The target is a CopG family transcriptional regulator from Sphingomonadaceae.

Target sequence: MTFCRRAPLRSNGMHRISVRVDDTLYLSLQRRAQGANLSLSDFVRSVLAQAADPRGRYIYSSQDELLGIVIQILTLVATSIGERSPQLLERGMQDAKAVLRERGLLDPEQDR

Starting binder: DDDDDDEKSDEKFRLLLTTMIMAISILRIDIEELQAEIEEAAKKDGDDDELKELKKYYAKDVKIYRHLSHLYKAAEKEDNPEKIIKFLRELLR

Computed backbone of the complex, before any changes:
Amino acid sequence: MTFCRRAPLRSNGMHRISVRVDDTLYLSLQRRAQGANLSLSDFVRSVLAQAADPRGRYIYSSQDELLGIVIQILTLVATSIGERSPQLLERGMQDAKAVLRERGLLDPEQDR
Amino acid sequence: DDDDDDEKSDEKFRLLLTTMIMAISILRIDIEELQAEIEEAAKKDGDDDELKELKKYYAKDVKIYRHLSHLYKAAEKEDNPEKIIKFLRELLR
Repeated sequence: MTFCRRAPLRSNGMHRISVRVDDTLYLSLQRRAQGANLSLSDFVRSVLAQAADPRGRYIYSSQDELLGIVIQILTLVATSIGERSPQLLERGMQDAKAVLRERGLLDPEQDR
Repeated sequence: DDDDDDEKSDEKFRLLLTTMIMAISILRIDIEELQAEIEEAAKKDGDDDELKELKKYYAKDVKIYRHLSHLYKAAEKEDNPEKIIKFLRELLR
């Protein structure tokens, strides 16, 4: 397959994007950039890079909170069920493994 | 040189999906067991207290299962699952 490598529009330049944001959004972006130890420009550029990734998933800081919530739910459910029937818990874990394997979550590089 | 950040984000997303699937699978099996126990308790001249307690556990499991299943589908589609997160957060209090 012949890949046509496109030359950059500007060999050593960067493109400027200008957008207007209201005060509420501006302050929110500044706060989050400060929390990440990034300049506002670096933070915005990282968000744009993530948005431009066709395989990107847009669960930023809420992803950490959501992961914590779901881990707590798994722990609660597994503890409760495991105390009543360790055999049911083991069966559930084996079923989960089968689903994970089917969806490529155990071996992500195997699909490509 | 930022490969670590991309790999970390993918790892967190995979862990999120994996954790949800584990909870969903375990809940599905418990729901099936509770349903069978409820049917057996209903056949006896069963004590209302036992049947009520089983139904209470069943309803709780089904609610969590439905919310987690919906959350998993939202995560795959990158939808905003704020209502689901709010419910799950309250459950953990």

All structures and binding outcomes here are computed predictions, not laboratory measurements.

What happens when the binder takes S to H at position 9, T to I at 19 and I to Y at 26? In its first helix, S9 grazes the target's Q63, T19 meets V70, I71 and L74, and I26 nestles among V77, I81, L89, G92 and M93.

Prediction: The mutant is expected to bind more weakly, so the starting design remains the parent, the best so far. H9 hydrogen-bonds to Q63 and I19 keeps the same partners. Y26 loses target V77 and reaches L74 and A78, so the ring may fit this hydrophobic patch awkwardly.

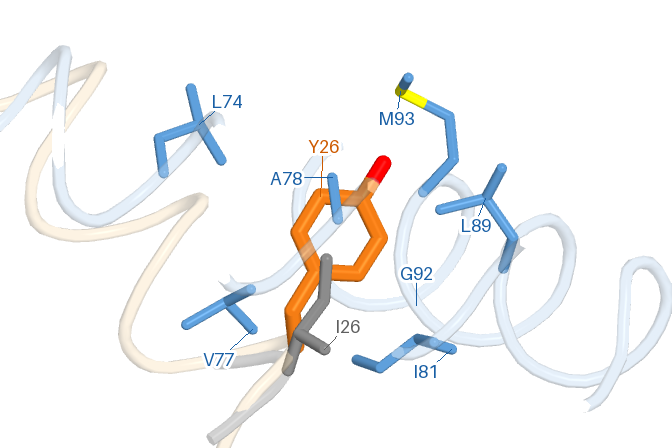
I to Y at position 26 near target V77, I81 and L89, with the old side chain gray, the new one orange and target residues blue. Only one of the repeated predictions is pictured each time, with dashes for its possible hydrogen bonds; the discussion ignores those that don't recur across predictions.

How does the third helix respond to I to V at position 85, L to V at 88 and L to G at 92? Binder I85 touches target L66, while L88 and L92 share I69 and I73, with L92 also reaching Q72.

Prediction: Binding is modelled as weaker. V85 shifts to target S62, V88 trades I73 for L66, and G92 has no lasting contact. The smaller residues probably cover this nonpolar surface less well.

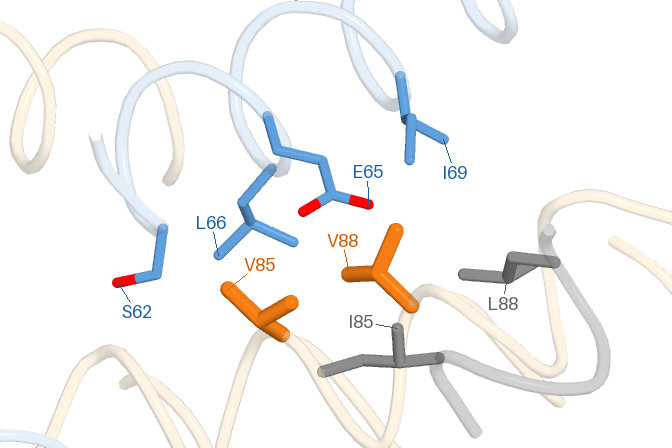
I to V at position 85 and L to V at 88 near target S62, L66 and I69, with the old binder overlaid on the new pose.

What about L to I at position 16, P to Y at 81, I to A at 85 and R to Q at 93? Binder L16 rests on target L66, L67 and V70, and I85 on L66. P81 and R93 have no stable partners.

Prediction: This mutant is predicted to bind more tightly and becomes the parent. Y81 lies against target S62, Q63 and L66, I16 exchanges V70 for Q63, A85 touches E65 and L66, and Q93 stays free. Binder S9 and K12 also engage Q63. Fuller coverage of this end of the target helix may explain the gain, though no mutation can be credited alone.

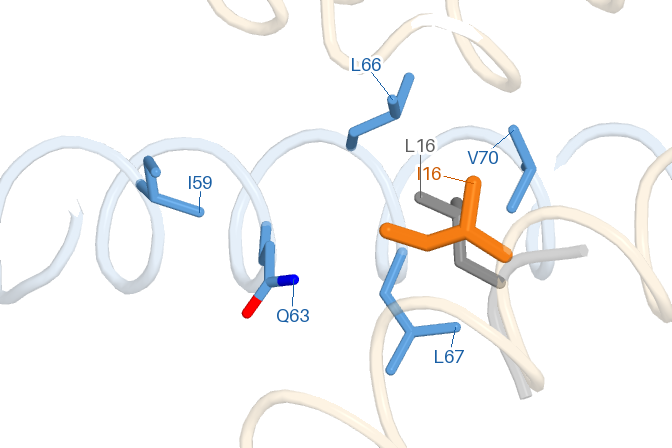
L to I at position 16 beside target Q63, L66, L67 and V70.

What follows from L to A at position 15, I to K at 26, I to Y at 64 and L to I at 92? Binder L15 contacts target L67, I26 occupies its hydrophobic patch, I64 skims I73 and V77, and L92 meets Q72 and I73.

Prediction: Predicted binding is much weaker. A15 retains L67, Y64 only brushes V77, and I92 adds target I69 and L76. K26 loses V77, I81 and M93, and placing its charge among nonpolar groups is plausibly costly.

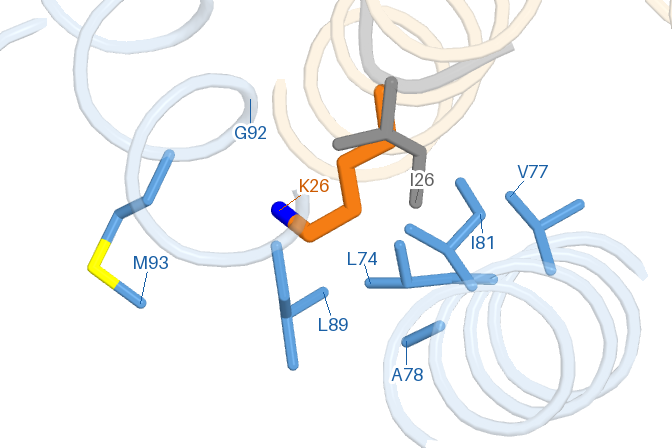
I to K at position 26 among target L74, V77, I81 and L89.

How about S to M at position 9, I to W at 26, N to D at 80 and E to M at 82? Binder S9 hydrogen-bonds to target Q63, I26 sits against V77 and its neighbors, loop residue N80 is unengaged, and E82 grazes Y58 and S62.

Prediction: The mutant is predicted to bind far more weakly. M82 gains target E65 and L66, but M9 lets go of Q63. W26 hydrogen-bonds to the target's L89 backbone yet loses V77, as tyrosine and lysine do, suggesting that shape matters here.

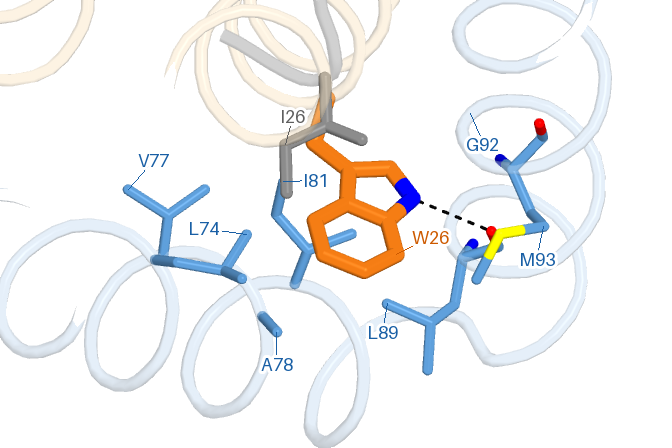
I to W at position 26 with target V77, I81, L89 and M93.

What comes of I to V at position 29, D to P at 61 and N to R at 80? Binder I29 lies on target R91, G92 and D95, D61 brushes R84, and N80 has no partner.

Prediction: Weaker binding is expected. V29 swaps D95 for target L88, and neither P61 nor R80 holds a contact. Proline may disturb the binder's second helix, though the contacts do not settle the cause.

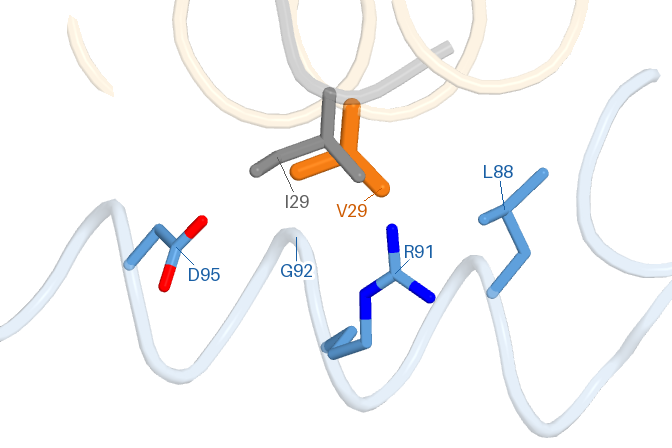
I to V at position 29 near target L88, R91 and D95, with the old binder superimposed on the new pose.

What if the mutations are K to V at position 12, I to V at 16, R to L at 28 and I to S at 29? Binder K12 and R28 form salt bridges with target D64 and D95. I16 touches Q63, L66 and L67, and I29 touches R91, G92 and D95.

Prediction: This mutant is expected to bind much more weakly and cannot be placed reliably on the target. Removing both positive charges while shrinking nonpolar side chains is a possible cause.

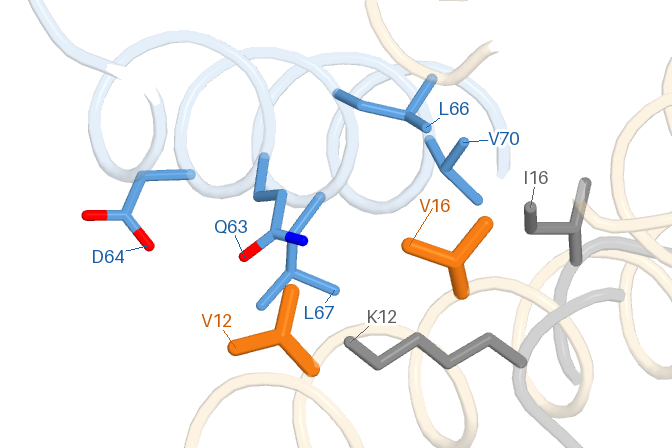
I to V at position 16 and K to V at 12 near target Q63, D64 and L67.

What is the effect of S to G at position 25, I to V at 26 and A to N at 75? Binder S25 meets target D95 and A96, I26 spans the patch around V77, and A75 has no steady contact.

Prediction: Computed binding weakens sharply. G25 and N75 hardly reach the target, V26 loses V77, and binder R28 loses its salt bridge. Valine may be too short, and glycine may loosen the helix.

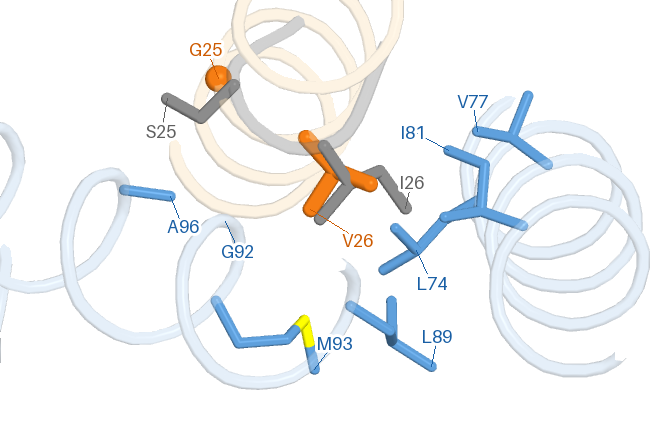
I to V at position 26 and S to G at 25 beside target V77, G92 and A96.

Where do M to Y at position 22, R to K at 28 and I to V at 29 lead? Binder M22 touches target L74, M93 and A96, R28 pairs with D95, and I29 rests on R91, G92 and D95.

Prediction: Modelled binding is essentially unchanged, and the parent stays. Y22 adds target L100, K28 loses the salt bridge, and V29 trades D95 for L88. Gains and losses may cancel.

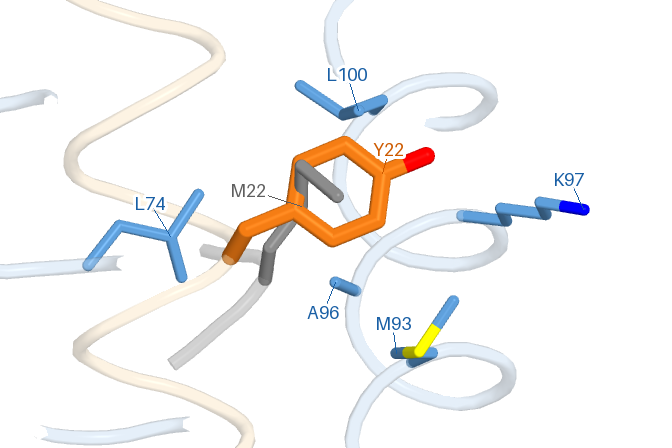
M to Y at position 22 among target L74, M93, A96 and L100.

How does the binder fare with S to H at position 9, K to F at 12 and T to E at 18? Its S9 hydrogen-bonds to target Q63, K12 pairs with D64, and T18 touches L100.

Prediction: It is predicted to bind far more weakly. H9 touches Q63 without hydrogen bonds, F12 moves to target L67, and E18 remains against L100. Losing the salt bridge and setting a charge beside leucine could both contribute.

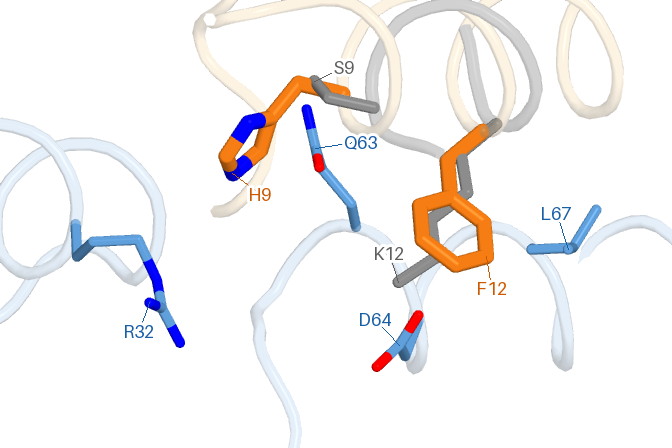
K to F at position 12 and S to H at 9 near target Q63, D64 and L67, with the old binder overlaid on the new pose.

What about S to V at position 9, F to P at 13, R to F at 14 and L to Y at 15? Binder S9 hydrogen-bonds to target Q63, which F13 grazes. R14 hydrogen-bonds to the target's L105 backbone, and L15 meets L67.

Prediction: Expected binding is about the same, so the parent is kept. V9 loses Q63, but P13 now rests against it, while F14 contacts L105 and Y15 keeps L67. Packing may make up for the lost hydrogen bonds.

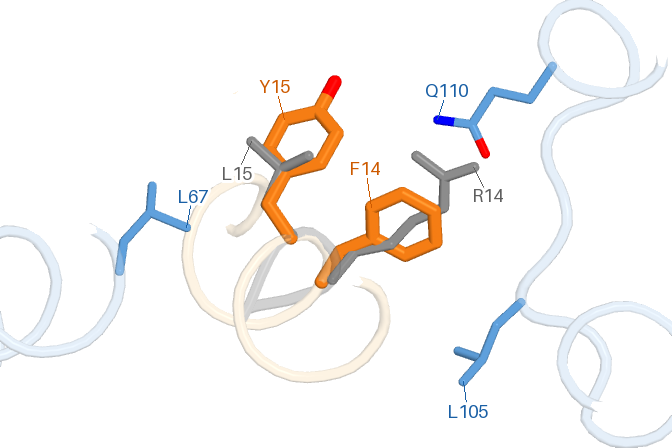
R to F at position 14 and L to Y at 15 near target L67 and L105, with the old binder superimposed on the new pose.

What happens with M to Y at position 22, E to Q at 33 and L to V at 71? Binder M22 contacts target L74, M93 and A96, E33 touches L88, and L71 has no stable partner.

Prediction: The mutant is predicted to bind more tightly and takes over as parent. Y22 again adds target L100, and binder I21 gains A96. Q33 keeps L88, and V71 stays unengaged. The ring plausibly fills this space better, but its earlier appearance brings no net gain, so the accompanying mutations matter too.

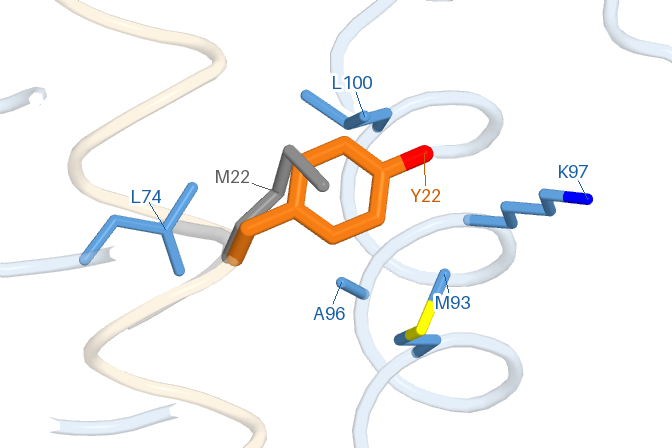
M to Y at position 22 beside target L74, M93, K97 and L100.

How do D to N at position 30, L to Y at 88 and L to V at 91 play out? Binder D30 touches target I81 and forms a salt bridge with R84. Binder L88 skims L66, I69, V70 and I73, and L91 rests on I73.

Prediction: Much weaker binding is predicted. N30 holds R84 with a hydrogen bond in place of the salt bridge, Y88 contacts I69, and V91 loses I73. The missing charge pair and reduced cover over I73 are both plausible causes.

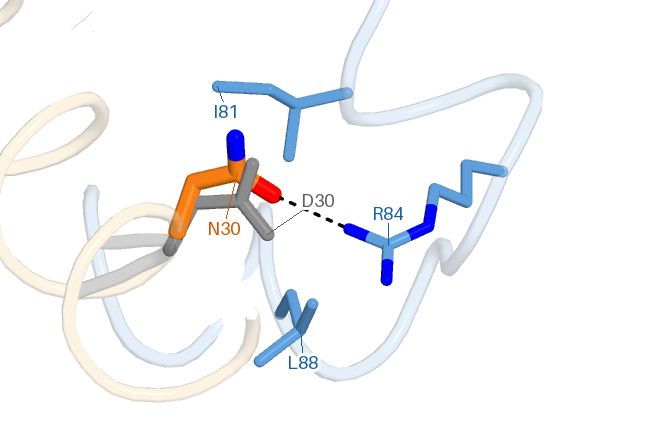
D to N at position 30 near target I81, R84 and L88.

What results from D to E at position 5, R to W at 14, T to L at 19 and I to F at 29? Binder D5 is free, while R14 engages target L105 and pairs with D107. T19 meets V70, I71 and L74, and I29 touches R91 and G92.

Prediction: This mutant is expected to bind far more weakly. E5 stays free and F29 adds target L88 and D95, but L19 loses I71 and W14 touches L105 without arginine's polar bonds. Since an earlier mutant tolerates losing R14, poorly fitting bulk may contribute.

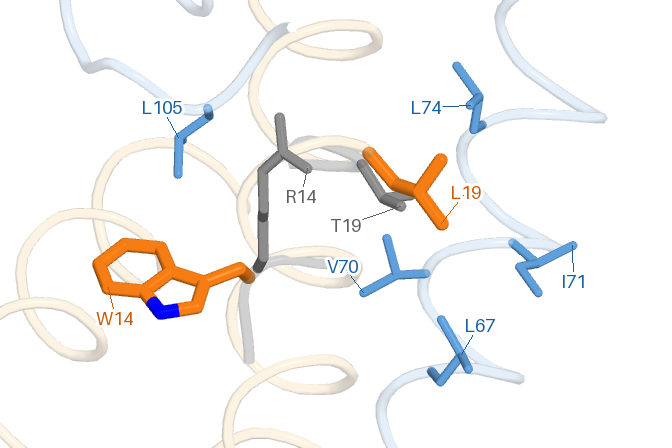
T to L at position 19 and R to W at 14 near target V70, I71 and L105, with the old binder overlaid on the new pose.

What of I to L at position 16, L to E at 27 and L to H at 92? Binder I16 contacts target Q63, L66 and L67, L27 touches V77, and L92 covers I69, Q72 and I73.

Prediction: Binding is computed to be weaker. L16 trades Q63 and L67 for target V70, E27 stays against V77, and H92 hydrogen-bonds to Q72 but loses I73. Polar side chains probably suit this greasy stretch less well.

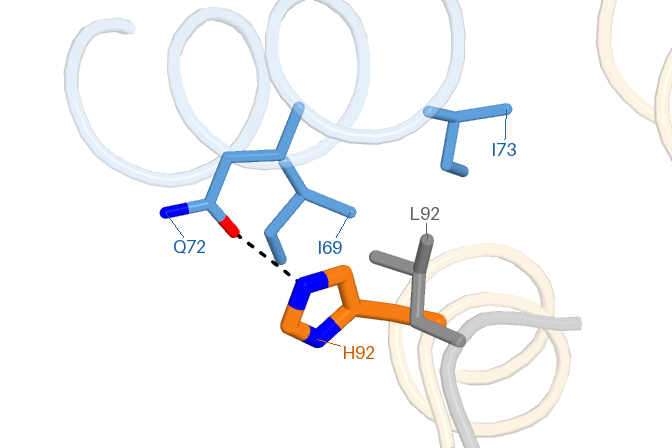
L to H at position 92 beside target I69, Q72 and I73.

What if the binder carries I to S at position 21, I to V at 29, L to F at 88 and L to E at 91? Its I21 lies on target A96, V99 and L100, and I29 on R91 and G92. Its L88 brushes the surface around I69, and L91 meets I73.

Prediction: It is predicted to bind much more weakly. V29 keeps its partners and F88 settles on target L66, I69 and I73, but S21 retains only L100 and E91 disengages. Lost hydrophobic burial is a likely explanation.

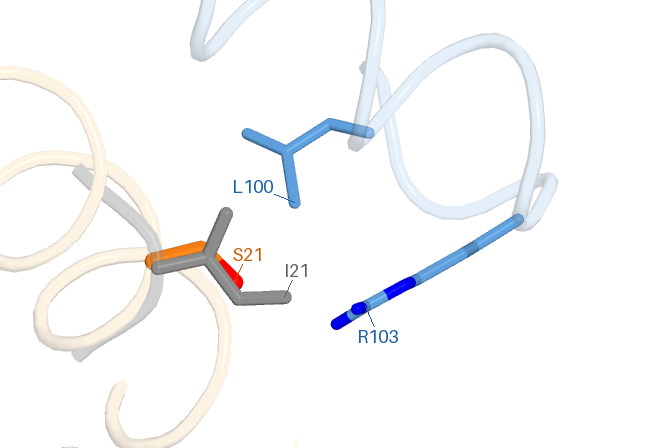
I to S at position 21 near target L100 and R103, with the old binder superimposed on the new pose.

How about S to G at position 9, A to R at 23 and L to I at 34? Binder S9 hydrogen-bonds to target Q63, A23 sits against L74, and L34 grazes R84.

Prediction: Far weaker binding is expected, and no trustworthy arrangement of the complex emerges. A long, charged arginine may not fit where alanine meets L74, though there are no contacts to confirm this.

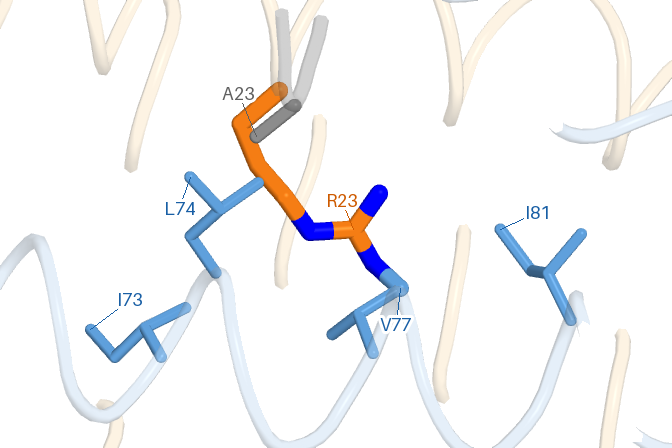
A to R at position 23 near target I73, L74 and V77.

The best design is the parent that carries Y22, and it is predicted to bind far more tightly than the start. It combines L to I at position 16, P to Y at 81, I to A at 85 and R to Q at 93 with M to Y at 22, E to Q at 33 and L to V at 71.

Final binder: DDDDDDEKSDEKFRLILTTMIYAISILRIDIEQLQAEIEEAAKKDGDDDELKELKKYYAKDVKIYRHLSHVYKAAEKEDNYEKIAKFLRELLQ

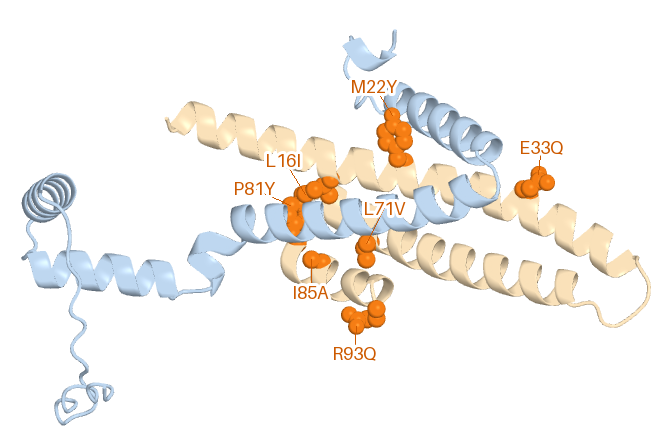
The final complex, with the target pale blue, the binder pale orange and side chains that differ from the start as orange spheres.

Because the mutations come in groups, the lessons for individual positions are inferences. The predictions favor a closely fitted, mostly nonpolar first helix on the binder: I21 and Y22 against target A96 and L100, compact T19 and A23 against L74, and I26 reaching V77. They also favor binder I16 and Y81 around target Q63 and L66, with leucines at 91 and 92 covering I73. Around this core, they favor complementary charges, pairing binder K12, R28 and D30 with target D64, D95 and R84.

Binder positions 9 and 13 to 15 appear more forgiving. The changes to avoid, going by the predictions, are replacing isoleucine at 26, introducing charges against nonpolar target surface at 18, 23 or 27, and putting small or polar residues at 21, 91 or 92.